Client: The target is a DUF3833 domain-containing protein from Rhodospirillales.

Target sequence: MRAMIAGLGAMLLLAGCGGGMRIDDFAAGKPELRLEQFFSGKTRAAGLFEDRFGKVRRTFVVDIVGTWDGTTLTLDEDFTYNDGEKQRRIWRLTRTGDRLWEGRADDVIGVAIGREAGNAFQFSYRINLKVGDSLWEVRFDDWMFRIDEETVLNTARVYRWGIWIGTVQLAFRRLPA

Starting binder: FELSDDEGMDALVQLLEELAARLRRAVERLRENPGDDDAKEEIKEIIENAMETFKEFLEIVLQ

Predicted structure:
């Protein structure tokens, strides 16, 4: 849905079918987010899952070690949930163009596609989400925004069969070397 | 990122509620236009998704 609405402010208020934000809307945003620059080294995130009615269902922290080999950024993520459960997840993010990324992880179905612009990164992917002892195929529409030199905010909508079931929100902070 | 069985059950109930609402709307469209092939296909998809959701619900409940 591309609305021909008078004034630029109305464009930012759009929500609905097909999405309200496009990555290029953020091309002038600062500070610039380049994944390998921000995530190389140690990062700590804190986050939550909020269901579609706005109720917080789970909280967690993530300790992340990122390594950049010139082409692939490897993110070794250690999750600790509020109930004490733990999860380790490894993303391998390969730069395929100046601002283009392909991501792979054990739970990712196919290849995740990502784009940078300005202070923003958008990542679209499907995963087999672990739910207790079951796996659910879900789609993430995942957005990151660098808001200062040390901080990235992240909001990701989670969909099953096109139904929004909740939102994962995180704040990432770079840690001293 | 993971959900526990408890968050899973909450999500399954929410999925079923939305599927029921979508079914109601699709059935109304079909009643208004019995030749609406898009509504028929949507009803089929909704029912298939609901069946999968019930299976997932039973897997959690019967553990």
């Amino acid at each position: 849905m591309r609305a021909m609405i008078a004034g630029l402010g109305a464009m930012l208020l759009l929500a609905g079918c097909g999405g309200g934000m496009r990555i290029d809307d953020f091309a002038a945003g600062k500070p610039e987010l380049r994944l390998e620059q921000f995530f190389s080294g140690k990062t700590r995130a804190a986050g939550l899952f909020e269901d579609r009615f706005g109720k917080v269902r789970r909280t967690f922290v993530v300790d992340i070690v990122g390594t950049w080999d010139g082409t692939t950024l490897t993110l070794d993520e250690d999750f600790t949930y509020n109930d004490g459960e733990k999860q380790r997840r490894i993303w391998r993010l390969t730069r395929t163009g100046d601002r283009l990324w392909e991501g792979r992880a054990d739970d990712v179905i196919g290849v995740a596609i990502g784009r940078e612009a300005g202070n923003a990164f958008q990542f679209s992917y499907r995963i087999n989400l672990k739910v207790g002892d079951s796996l659910w195929e879900v789609r993430f529409d995942d957005w990151m925004f660098r808001i200062d030199e040390e901080t990235v905010l992240n909001t990701a909508r989670v969909y099953r069969w096109g139904i929004w079931i909740g939102t994962v929100q995180l704040a990432f902070r770079r840690l001293p070397a | 990122f993971e959900l526990s069985d408890d968050e899973g059950m909450d999500a399954l109930v929410q999925l079923l509620e939305e599927l029921a609402a979508r079914l109601r709307r699709a059935v109304e469209r079909l009643r208004e236009n019995p030749g609406d092939d898009d509504a028929k296909e949507e009803i089929k998809e909704i029912i298939e998704n609901a069946m999968e959701t019930f299976k997932e619900f039973l897997e959690i409940v019967l553990q």

All structures and outcomes here are computed predictions of the interface, not measurements.

The first candidate makes the replacements F1L, E2I and Q14I in the binder. How does it fare?

Consultant: It is predicted to bind better and becomes the working design. In the binder's opening loop, L1 trades the target's F60 for F140. I2 keeps the backbone hydrogen bonds to target R58 and Y81 while removing a negative charge near target E85. On helix 1, I14 gives up a hydrogen bond to target D51 but still lies against R52 and F53. Less repulsion may help, though no single replacement can take the credit.

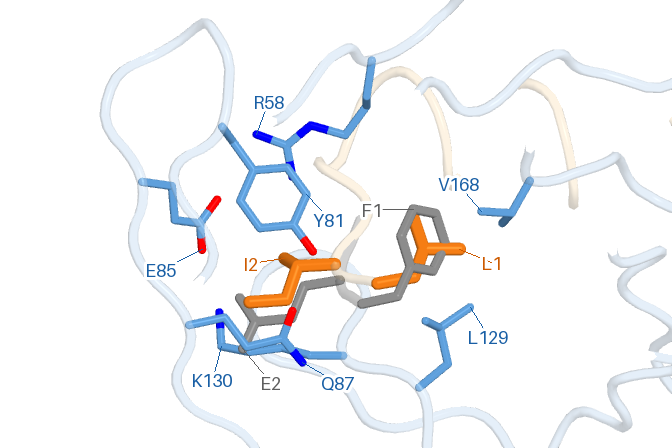
F1L and E2I, old side chains gray and new ones orange, with target residues including Y81, E85 and L129 in blue. Dashes in these pictures mark polar contacts in a single prediction; the text goes by what most predictions agree on, which may be fewer bonds.

Client: What about D6E, early in helix 1?

Consultant: It scores about level, so the working design keeps D6. Neither side chain makes a lasting contact with the target, which probably explains why the extra length matters little.

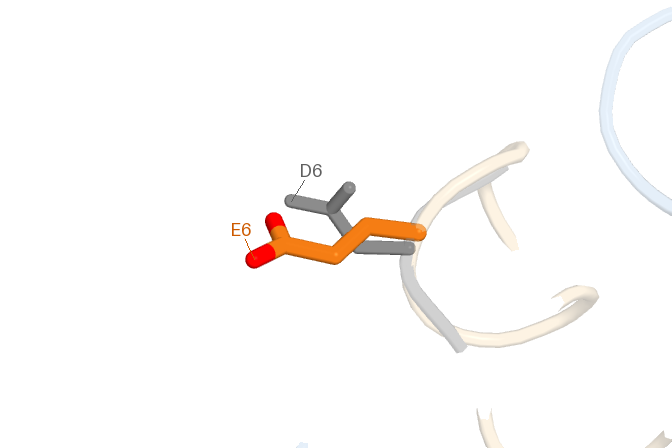
D6E, with no target residue near enough to be drawn.

Client: And D10E with L15S, further along that helix?

Consultant: The pair comes out behind in the prediction and is dropped. In the working design, D10 forms a salt bridge with target R57, and L15 nestles among target R160, W161, I163 and I165. The candidate cannot be placed reliably, so its contacts are unknown. Small, polar serine seems ill suited to that largely hydrophobic patch, but either replacement could contribute.

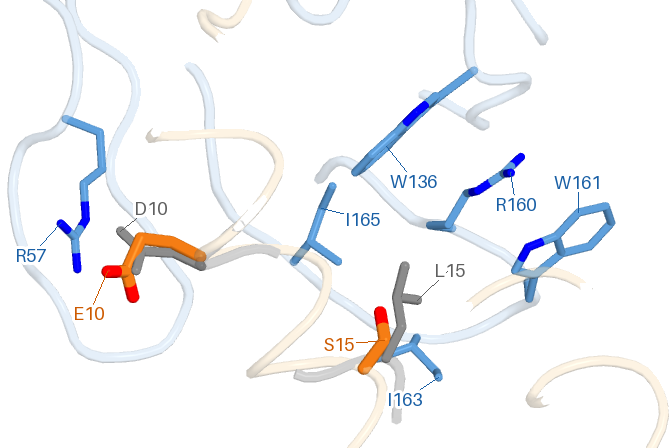
L15S and D10E with target R57, W136, R160, W161, I163 and I165.

Client: Suppose L3A in the loop joins N49L and T53Y on helix 2?

Consultant: That brings a large predicted loss, with no dependable model of the complex. Binder L3 normally meets target F49, L129 and V131, while binder N49 and T53 touch target W161. Alanine might leave a hollow, and tyrosine might crowd the tryptophan, but their effects cannot be separated here.

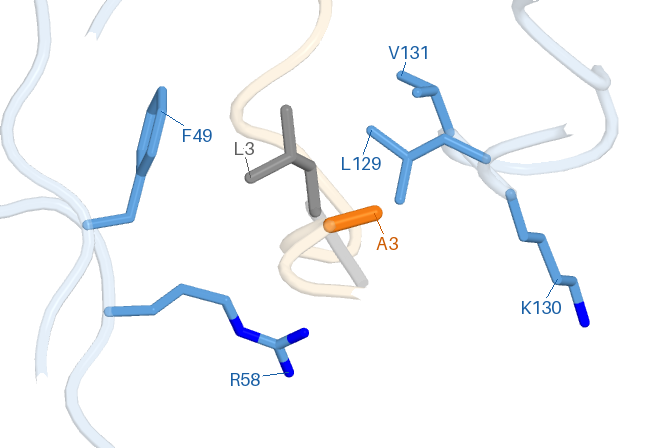
L3A with target F49, R58, L129, K130 and V131.

Client: How does E52Q, on helix 2, do alone?

Consultant: It scores above the working design and is carried forward. Glutamine keeps roughly the shape of glutamate without its charge, and both rest against target W161. A neutral neighbour may suit that ring, but the contacts don't clearly explain the gain, and binder R22 even loses touch with target I163.

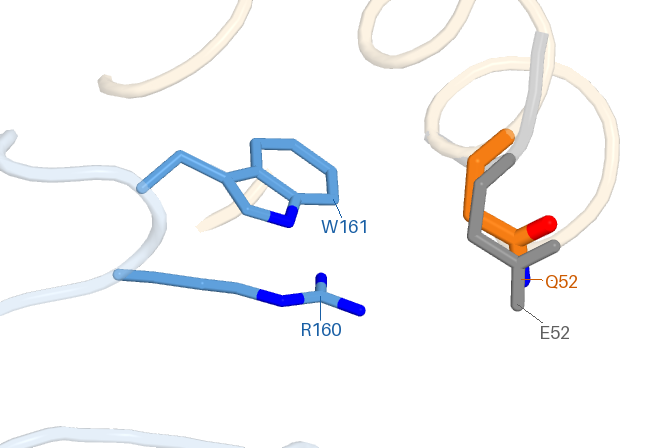
E52Q with target R160 and W161.

Client: What happens with N49Y, a turn earlier?

Consultant: The prediction is essentially unchanged, so N49 stays. Tyrosine contacts target W161 as asparagine does. Meanwhile, binder R22 regains target I163 but loses a hydrogen bond to the W161 backbone. Putting an aromatic ring beside the tryptophan brings no evident net benefit.

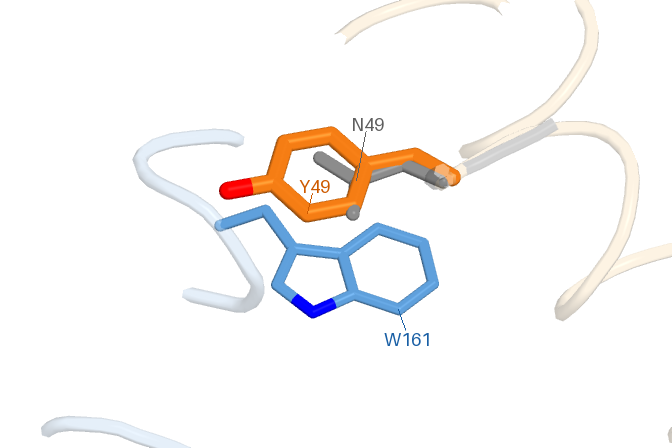
N49Y with target W161.

Client: Back in the loop, what does L3I do?

Consultant: It is predicted to bind far worse. Besides fitting against target F49, L129 and V131, leucine pairs its backbone with that of target K130 and G132 through hydrogen bonds. With isoleucine, the binder's placement becomes uncertain. The two are equal in size, but isoleucine branches closer to the backbone, so this site appears to select for shape as well as hydrophobicity.

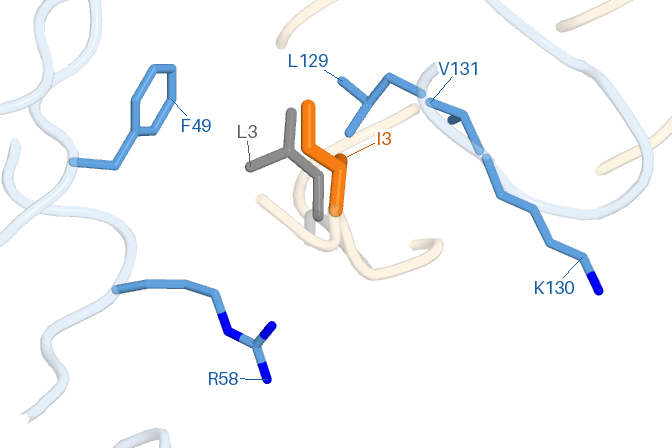
L3I with target F49, R58, L129, K130 and V131.

Client: And L12G together with L15A on helix 1?

Consultant: This candidate falls far behind in the prediction, and its new contacts can't be read with confidence. Binder L12 ordinarily leans on target W136, and L15 covers the patch around target I163 and I165. Both replacements remove hydrophobic surface, and glycine also tends to loosen a helix. Either effect could lie behind the loss.

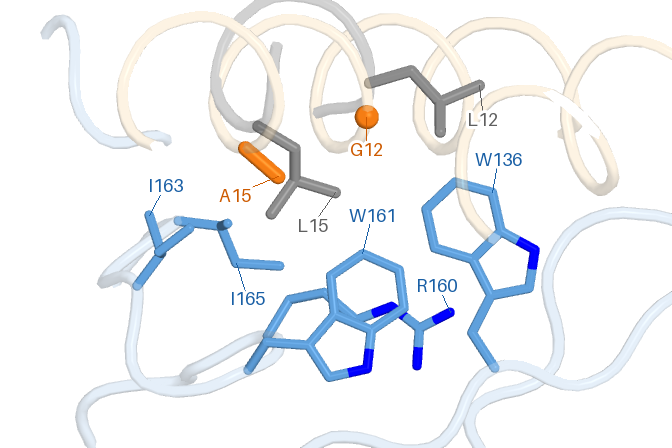
L15A and L12G with target W136, R160, W161, I163 and I165.

Client: What about reversing a charge on helix 2 with E56R?

Consultant: It scores below the working design. E56 makes a salt bridge with target R160, whereas arginine contacts target S134 and hydrogen bonds to it. Other contacts appear, including a hydrogen bond from binder Q52 to target R160, yet they apparently fail to make up for the lost charge pair. E56 is retained.

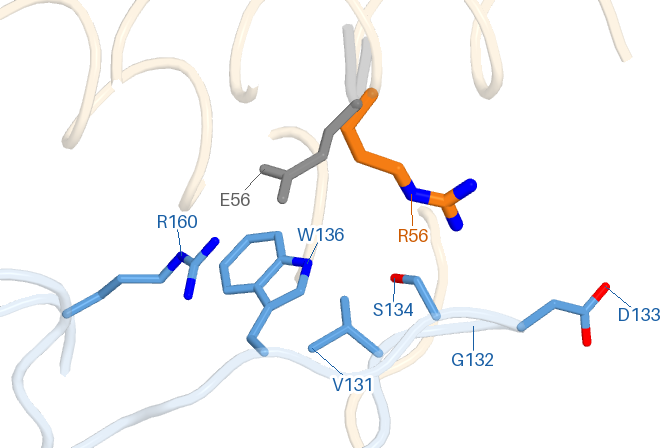
E56R with target residues including S134, W136 and R160.

Client: How does L15S fare by itself?

Consultant: The predicted loss is large, and no trustworthy bound arrangement emerges. This isolates binder position 15: serine presumably cannot cover target W161, I163 and I165 as leucine does. The earlier pairing with D10E starts from a different working design, so its milder loss doesn't establish that D10E compensates.

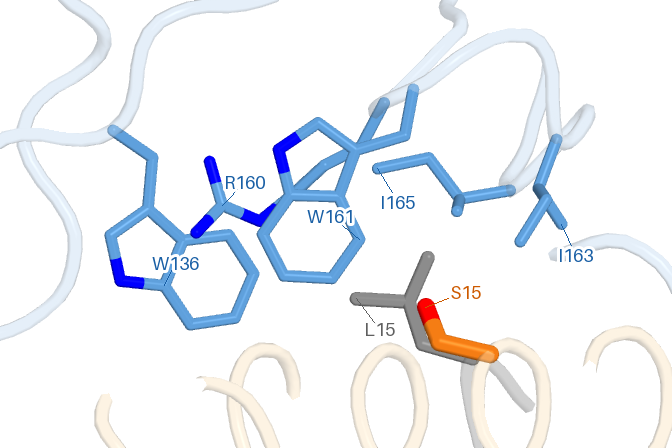
L15S with target W136, R160, W161, I163 and I165.

Client: What does T53A on helix 2 give?

Consultant: A large predicted gain, making this the working design. Threonine only grazes target W161, while the smaller alanine sits against it, and binder R22 recovers its contact with target I163. Removing threonine's branch and hydroxyl may let the helix settle closer to the ring. Alanine also favors helix formation, which could contribute.

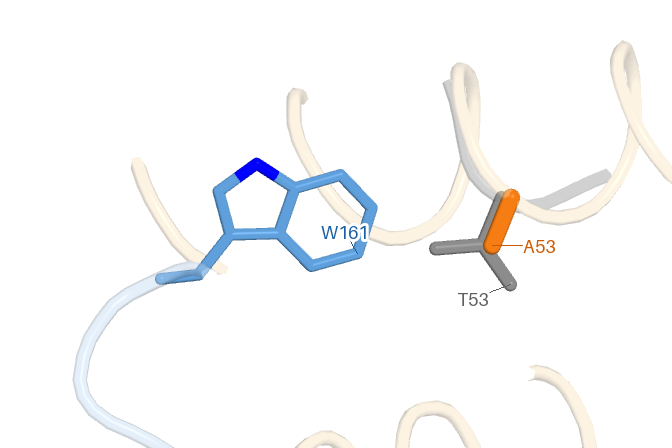
T53A with target W161.

Client: And the aromatic replacements E7Y and L15W on helix 1?

Consultant: Together they score far below the working design, leaving the binding geometry unresolved. Tyrosine cannot keep E7's salt bridge to target R58. Tryptophan is hydrophobic but may be too bulky for L15's place among target W136, R160, W161, I163 and I165. The result doesn't tell us which matters more.

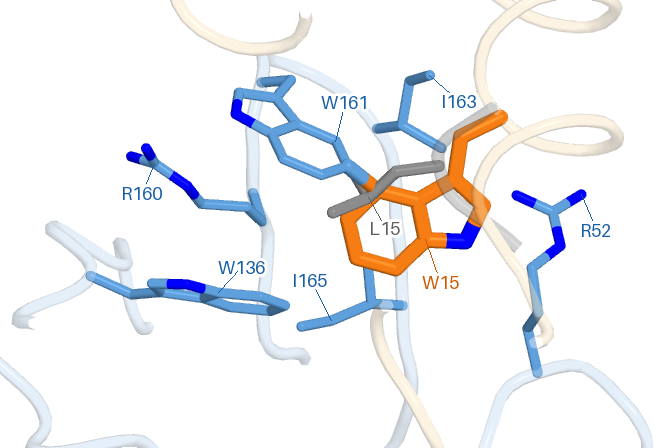
L15W with target residues including W136, W161, I163 and I165.

Client: How about I14K with E18F, on the same helix?

Consultant: That candidate is predicted to bind much worse. Binder I14 lies across target D51, R52 and F53, and binder E18 touches target I163. Lysine might bring an unwelcome positive charge near R52, and phenylalanine might not fit. Both ideas are tentative, since the new side chains can't be located reliably.

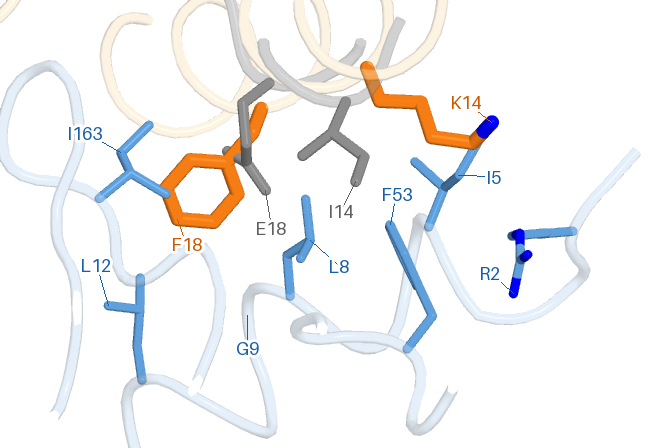
I14K and E18F with target residues including F53 and I163.

Client: What if E7D and R22Y on helix 1 are combined with N49Y?

Consultant: The prediction puts them far behind, without a convincing placement on the target. Aspartate shortens the side chain that reaches target R58. Tyrosine replaces an arginine that touches target I163 and hydrogen bonds to the backbone of target G162. Since N49Y alone is neutral in an earlier working design, suspicion falls on the other two, though the combination could matter.

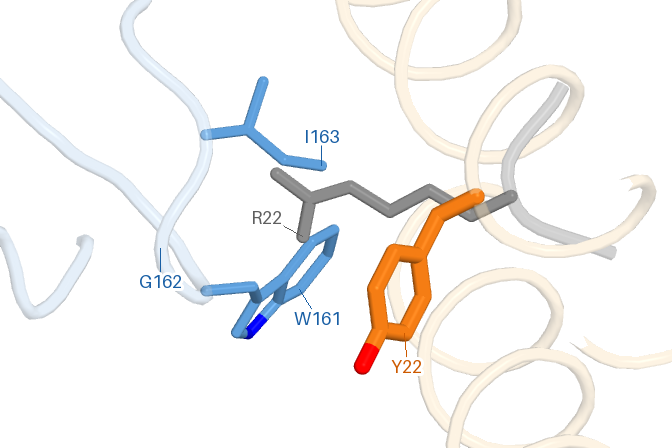
R22Y laid onto the earlier design's pose, with target W161, G162 and I163.

Client: What does L1V do at the start of the binder?

Consultant: It is predicted to bind worse, so L1 stays. Leucine reaches target F49, L129, F140 and V168, with a backbone hydrogen bond to Q87. Valine retains only V168 from that set and meets target F60 and Y81 instead. Binder E56 also loses contact with target W136. Valine seems too short to fill this hydrophobic site as leucine does.

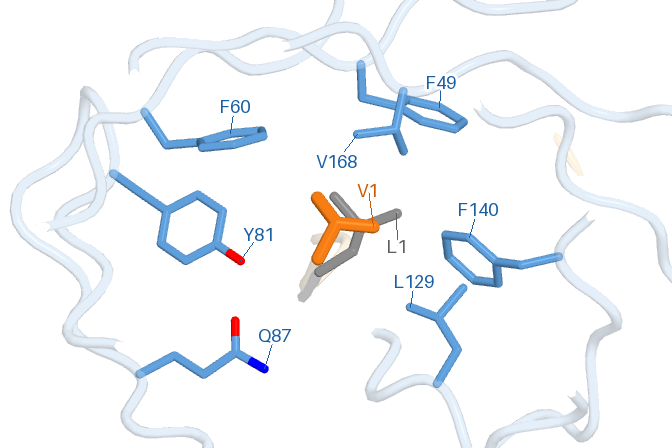
L1V with target F49, F60, Y81, Q87, L129, F140 and V168.

Client: And D10A on helix 1 with E45T on helix 2?

Consultant: They come out ahead in the prediction, and both are kept. Alanine gives up D10's salt bridge and only brushes target R57, while binder I14 gains contact with target I165. Binder position 45 has no persistent target contact before or after. Alanine may steady the helix, or reduced negative charge may help, but the contacts don't settle the cause and neither replacement is isolated.

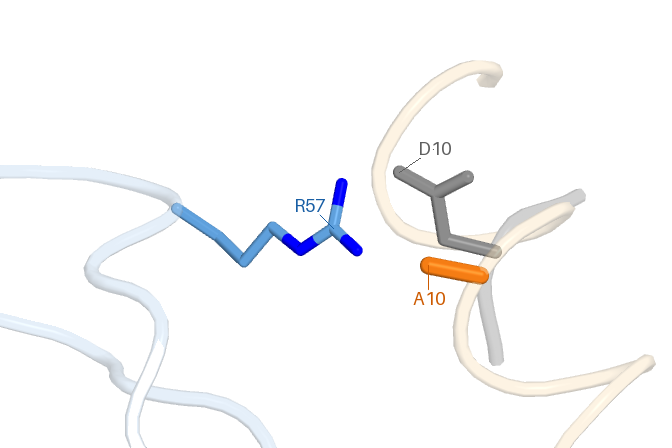
D10A with target R57.

Client: Which design is best overall?

Consultant: The one carrying F1L, E2I, D10A, Q14I, E45T, E52Q and T53A, which is predicted to bind far better than the start.

Its sequence: LILSDDEGMAALVILLEELAARLRRAVERLRENPGDDDAKEEIKTIIENAMQAFKEFLEIVLQ

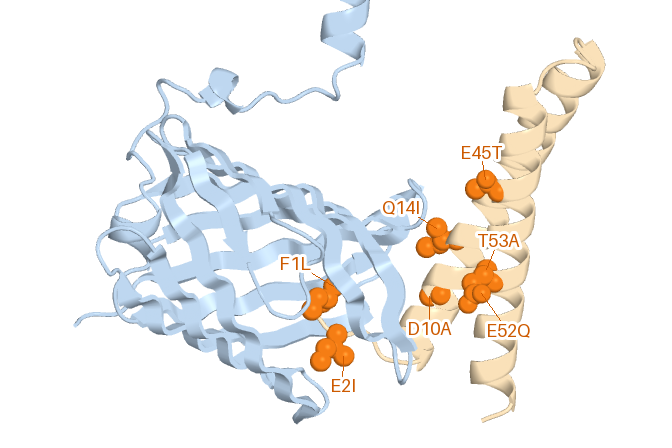
The whole final complex, target pale blue and binder pale orange, with side chains that differ from the start as orange spheres.

Client: So what does this target want from a binder?

Consultant: The predictions favor closely fitted hydrophobic side chains. In the binder's loop, that means leucines at 1 and 3 against target F49 and L129, with I2 between them and backbone hydrogen bonds holding the segment in place. On helix 1, they favor L15 against target W161, I163 and I165. Binder L12 and I14 extend that surface, though their evidence comes from combined replacements. On helix 2, small A53 and neutral Q52 suit target W161.

Among charge pairs, they favor keeping binder E56 with target R160, and possibly binder E7 with target R58, while the bridge from binder D10 appears dispensable. They argue against branching near the backbone at binder positions 1, 3 and 53, serine at 15, and a positive charge at 56. Much smaller or bulkier hydrophobic residues at 15 also look risky, although those appear only alongside other replacements.